User: The target is the membrane integrity-associated transporter subunit PqiC, from a Deltaproteobacteria bacterium: MRRPTIAAGLGALLLGACSPLAPRPDRSRFYVLTPLVLTDPTSSATLPGRRLALGLGPVNVPPYLDRPEVVTRVNPNELKPAGYDRWAEPLGTQIRGTLAMNLATLLKTDRVVAFPWYGGTALDYVVTVDVYAFERDPENRADLVARWLVKDGRAGTVLRAEETRLHEAAASETTADLVAALSRALGELSRAIASAIEGFRAQSLKAG

The starting binder is a nanobody: EVQLVESGGGLVQAGGSLRLSCVASGIDLSTYSTAWYRQPPGNERDWVATIVGDITAYADSVKGRFTVSRDNAKNTLYLQMNSLEPEDTATYYCWDSQFIIWGQGTLVTVSS

Where do they meet?

Advisor: The site spans the target's helical T93, R96, G97, A100 and M101, strand residues F30, V32 and V112 to A114, and loop residues including T34, P35, A88 and E89. Numbering is sequential along each chain, with no antibody scheme. All structures and binding effects here are computed, not measured.

User: The first step is Q98->W in the binder's CDR3, where Q98 makes a backbone hydrogen bond with target R96. What happens?

Advisor: The variant is expected to be a much weaker binder than the start. It has no reliable placement on the target; perhaps the bulky ring disturbs the loop.

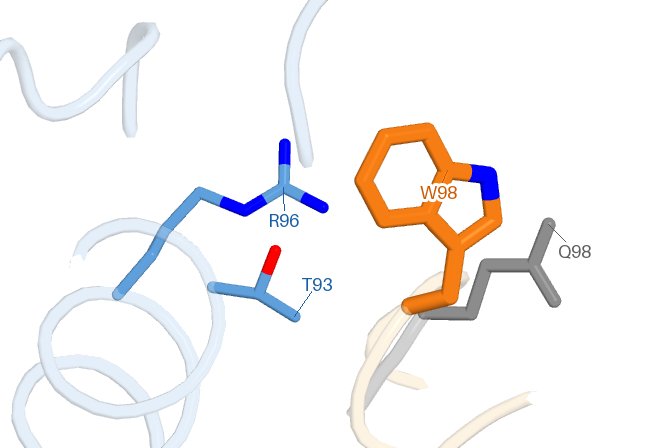
Q98->W near target T93 and R96, with the old side chain gray, the new one orange and target residues blue. Here and below, any dashes link polar atoms that lie close in one sampled model; the text counts only contacts that most of the models share.

User: Binder Y32, in CDR1, rests on target T93. What about Y32->R?

Advisor: A weaker binder is expected. Its position is uncertain, but flexible, charged arginine may be a poor replacement for a ring lying against the helix.

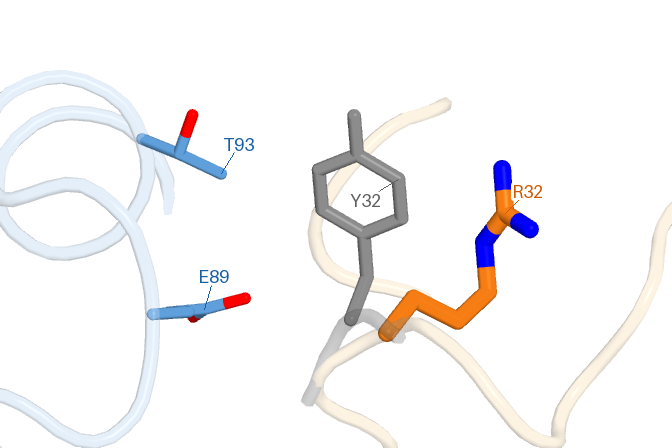
Y32->R beside target E89 and T93.

User: Binder S33 bonds to target E89 through both backbone and side chain, while binder F99 grazes target A114. How do S33->A and F99->Y fare together?

Advisor: They are expected to make a much weaker binder, with no dependable docking. Losing serine's hydroxyl could matter, but this step cannot separate the substitutions.

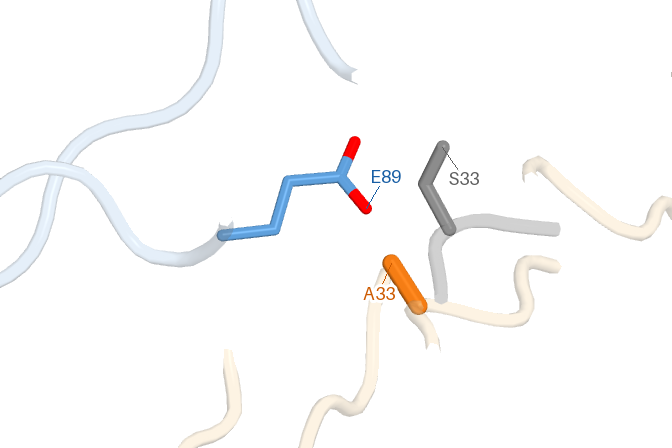
S33->A beside target E89.

User: And Y32->W, replacing the ring on target T93?

Advisor: This is expected to be a weaker binder, again without a settled placement. Aromatic character alone seems insufficient, so tyrosine's particular shape or hydroxyl may count.

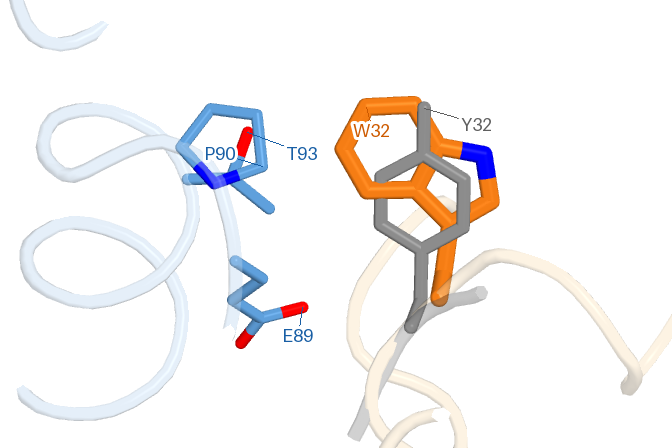
Y32->W near target E89, P90 and T93.

User: Binder G53, in CDR2, has no consistent target contact. What does G53->R do?

Advisor: It gives what is expected to be a stronger binder, and becomes the running best. R53 lies against target F30 and A88, its long side chain probably covering surface that glycine cannot reach.

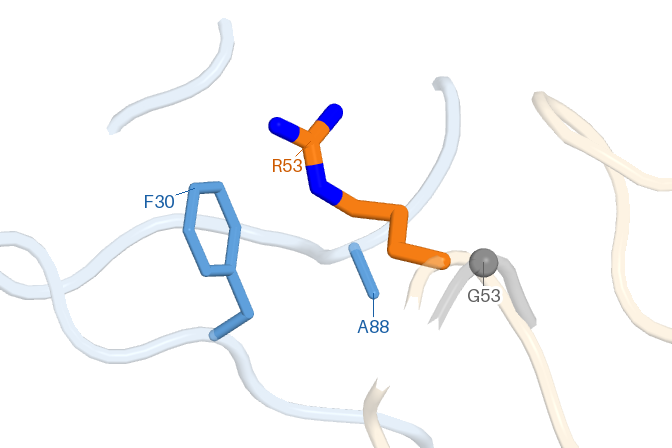
G53->R with target F30 and A88.

User: Next come S33->G and F99->L, at the binder residues touching target E89 and A114.

Advisor: The pair is expected to be a weaker binder than the running best. G33 keeps only the backbone bond to E89, and L99 still just brushes A114. Binder E44 gains a salt bridge to target K108 and binder V52 meets target V32, while binder R45 stops packing against target D110. The missing hydroxyl is a plausible cost, though neither substitution is isolated.

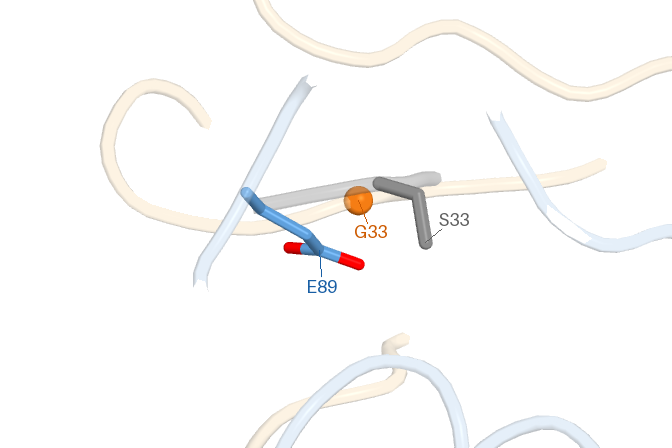
S33->G beside target E89.

User: What about S33->Y alone, replacing the serine bonded to target E89?

Advisor: A much weaker binder is expected, and no trustworthy arrangement emerges. Tyrosine has a hydroxyl, but probably holds it too far out to mimic serine.

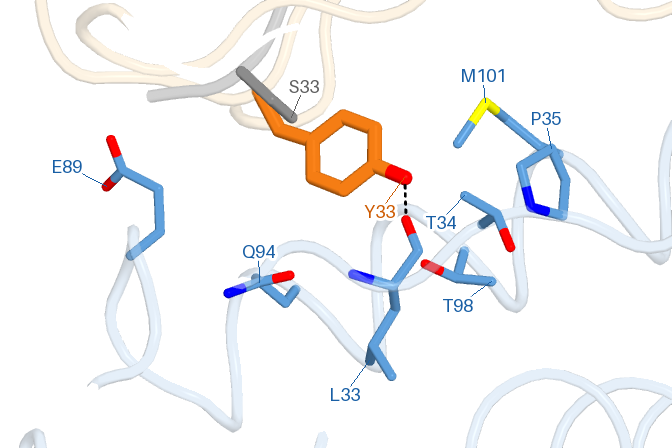
S33->Y among target residues including E89, Q94 and T98.

User: Binder I55, in CDR2, leans on target F30. How does I55->P do?

Advisor: It is expected to be a far weaker binder. The complex is poorly defined; proline may force an unsuitable backbone shape on the loop.

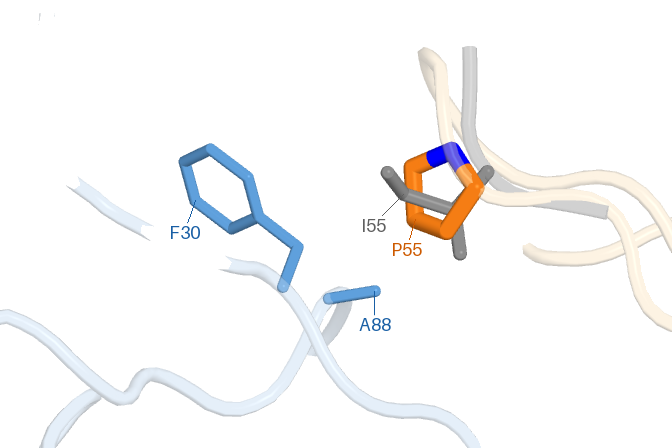
I55->P near target F30 and A88.

User: And S33->I, at the binder's link to target E89?

Advisor: Here the expectation is a much weaker binder, with no clear docking. Isoleucine's side chain cannot hydrogen-bond, which likely suits the neighboring carboxylate poorly.

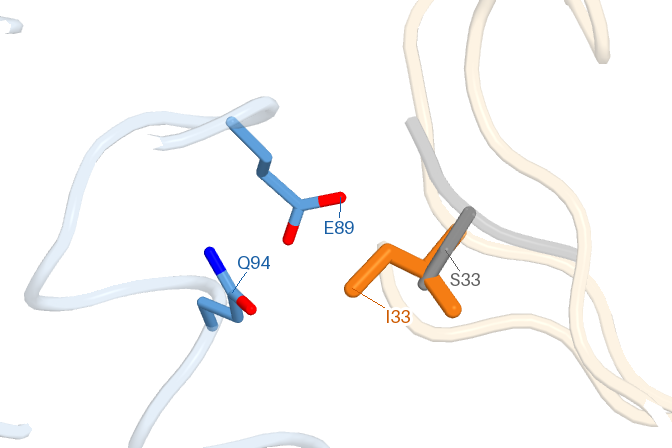
S33->I near target E89 and Q94.

User: What of I55->V, changing the residue on target F30?

Advisor: This design is expected to be a stronger binder and becomes the running best, retaining R53. V55 touches both F30 and V32 of the target. A shorter branched side chain may settle more closely onto this hydrophobic strand.

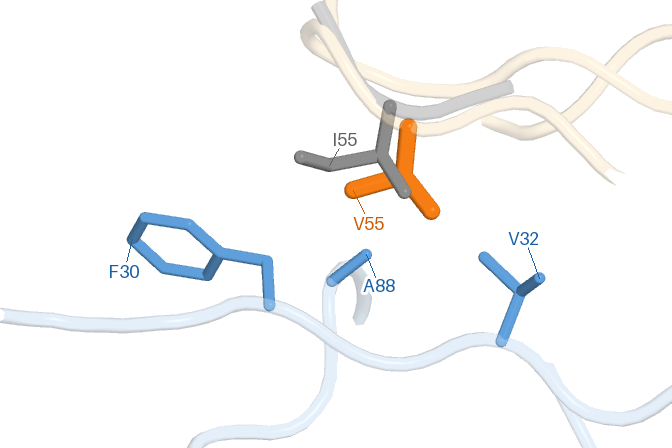
I55->V with target F30, V32 and A88.

User: Binder W95, in CDR3, covers target G97 and M101. What follows from W95->L?

Advisor: It is expected to be a weaker binder. L95 reaches only M101, binder S33 loses its side-chain bond to target E89, and binder R53 leaves target A88. A broad ring probably fills the space over glycine better than leucine can.

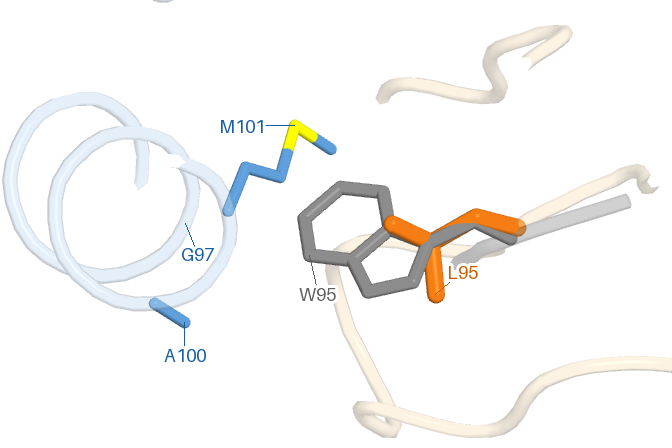
W95->L with target G97, A100 and M101.

User: Binder F99 only skims target A114. What about F99->W?

Advisor: The result is expected to be a much weaker binder. W99 hardly meets A114 either, and binder Y32 gains contact with target P90. These contacts do not explain the drop.

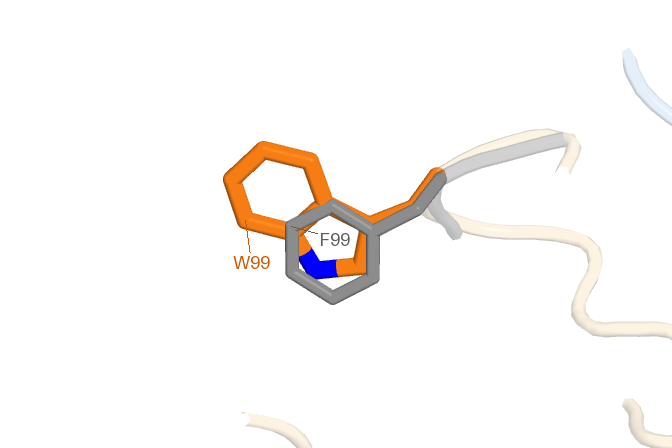
F99->W, with no target residue close enough to be drawn.

User: How does S33->K fare in place of serine's bonds to target E89?

Advisor: A weaker binder is expected. Yet K33 keeps the backbone bond to E89, packs against target Q94, and hydrogen-bonds to target T98 and the backbone of L33. Burying a charge and giving up serine's hydroxyl may outweigh those additions.

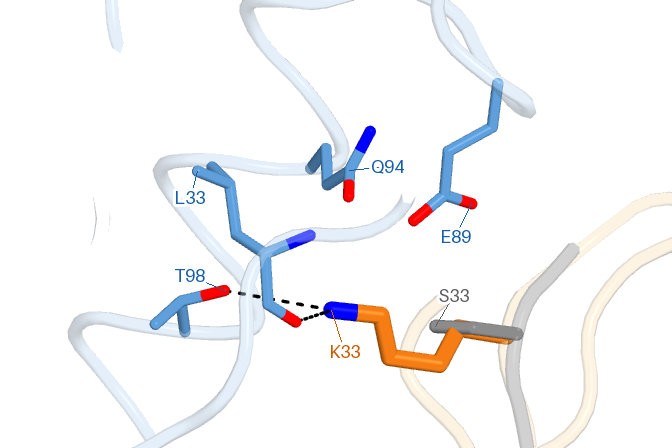
S33->K with target L33, E89, Q94 and T98.

User: Binder A57 lightly touches target V32 and T34, as F99 does target A114. What do A57->P and F99->Y give?

Advisor: The design is expected to be about as strong a binder, so the running best stands. P57 packs against V32 and T34, while Y99 stays marginal. This hints that S33->A drove the earlier loss alongside F99->Y, although proline could be masking a cost here.

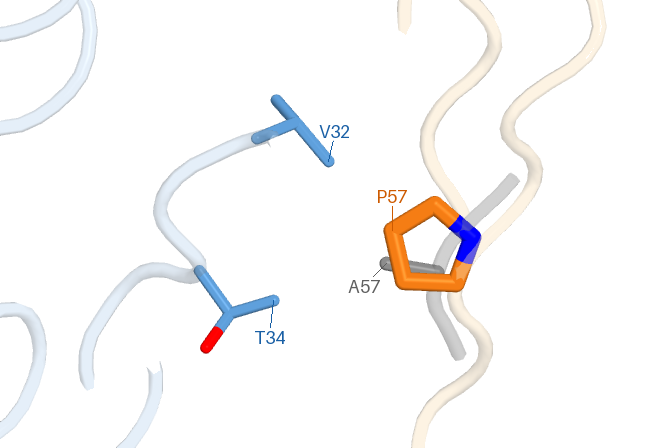
A57->P with target V32 and T34.

User: And F99->I, at that faint contact with target A114?

Advisor: That is expected to be a weaker binder. I99 merely brushes target R96 and A114. Binder Y32 now meets target E89, while binder S33 loses its side-chain bond there. Position 99 may act indirectly, by shaping the binder's loops.

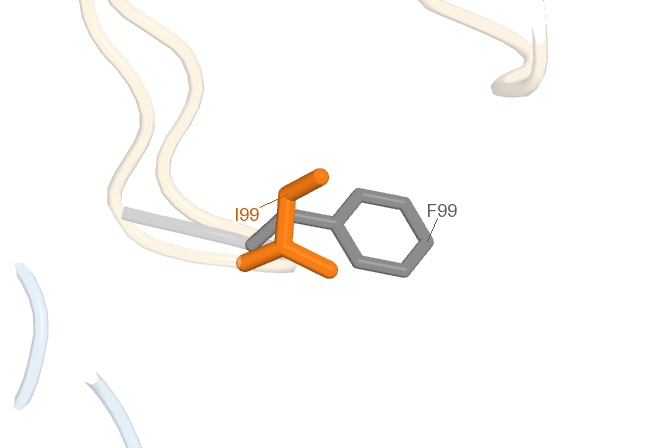
F99->I, with no target residue near enough to appear.

User: Binder R53 rests on target F30 and A88, and binder I100 on target R96, A100, V112 and A114. What about R53->K with I100->F?

Advisor: Together they are expected to make a stronger binder, the new running best. K53 hydrogen-bonds to the backbone of A88. F100 keeps isoleucine's contacts and adds target L56 and V113, plausibly filling the space between helix and strands better. Binder S33 loses its backbone bond to target E89, and binder R45 its packing and salt bridge with target D110. Neither substitution can be credited alone.

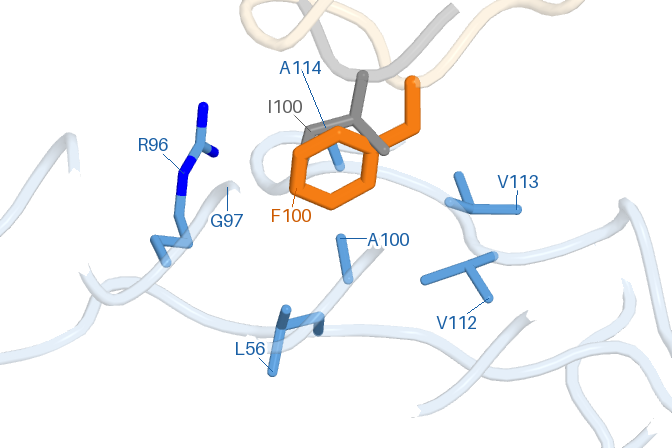
I100->F among target residues including L56, R96, A100, V113 and A114.

User: Which design is best overall?

Advisor: That one, carrying G53->K, I55->V and I100->F. It has a confidently modelled interface and is expected to be a much stronger binder than the start: EVQLVESGGGLVQAGGSLRLSCVASGIDLSTYSTAWYRQPPGNERDWVATIVKDVTAYADSVKGRFTVSRDNAKNTLYLQMNSLEPEDTATYYCWDSQFFIWGQGTLVTVSS

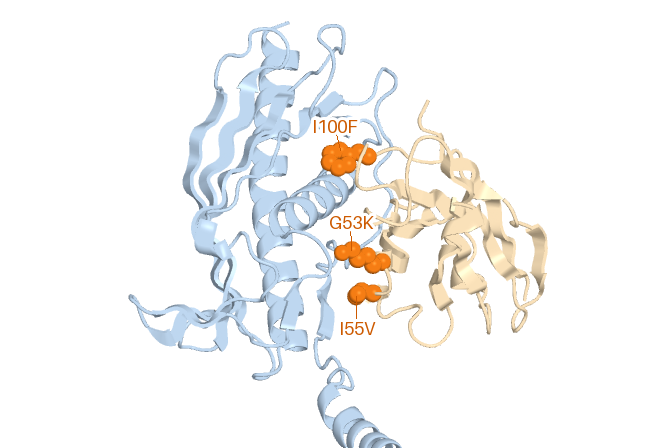
The final complex, with the target pale blue, the binder pale orange and side chains that differ from the start as orange spheres.

User: So what does this target want from a binder?

Advisor: The predictions favor aromatic coverage of its helix: binder Y32 on T93, W95 over G97 and M101, and F100 reaching from A100 to the strands. In CDR2 they favor compact, hydrophobic V55 on target F30 and V32, and a long, basic side chain at 53 near target A88. The evidence for K53 and F100 is joint. Binder framework residues complete the interface, with Y37 on target M101, W47 on T34 and P35, and E44 paired with K108.

They also favor keeping binder S33, since every design replacing it fares worse, even though its bonds to target E89 are not steady features of the final model. Position 99 appears to suit phenylalanine, or possibly tyrosine. The substitutions they disfavor include tryptophan at 32, 98 or 99, arginine at 32, proline at 55, leucine at 95 and isoleucine at 99.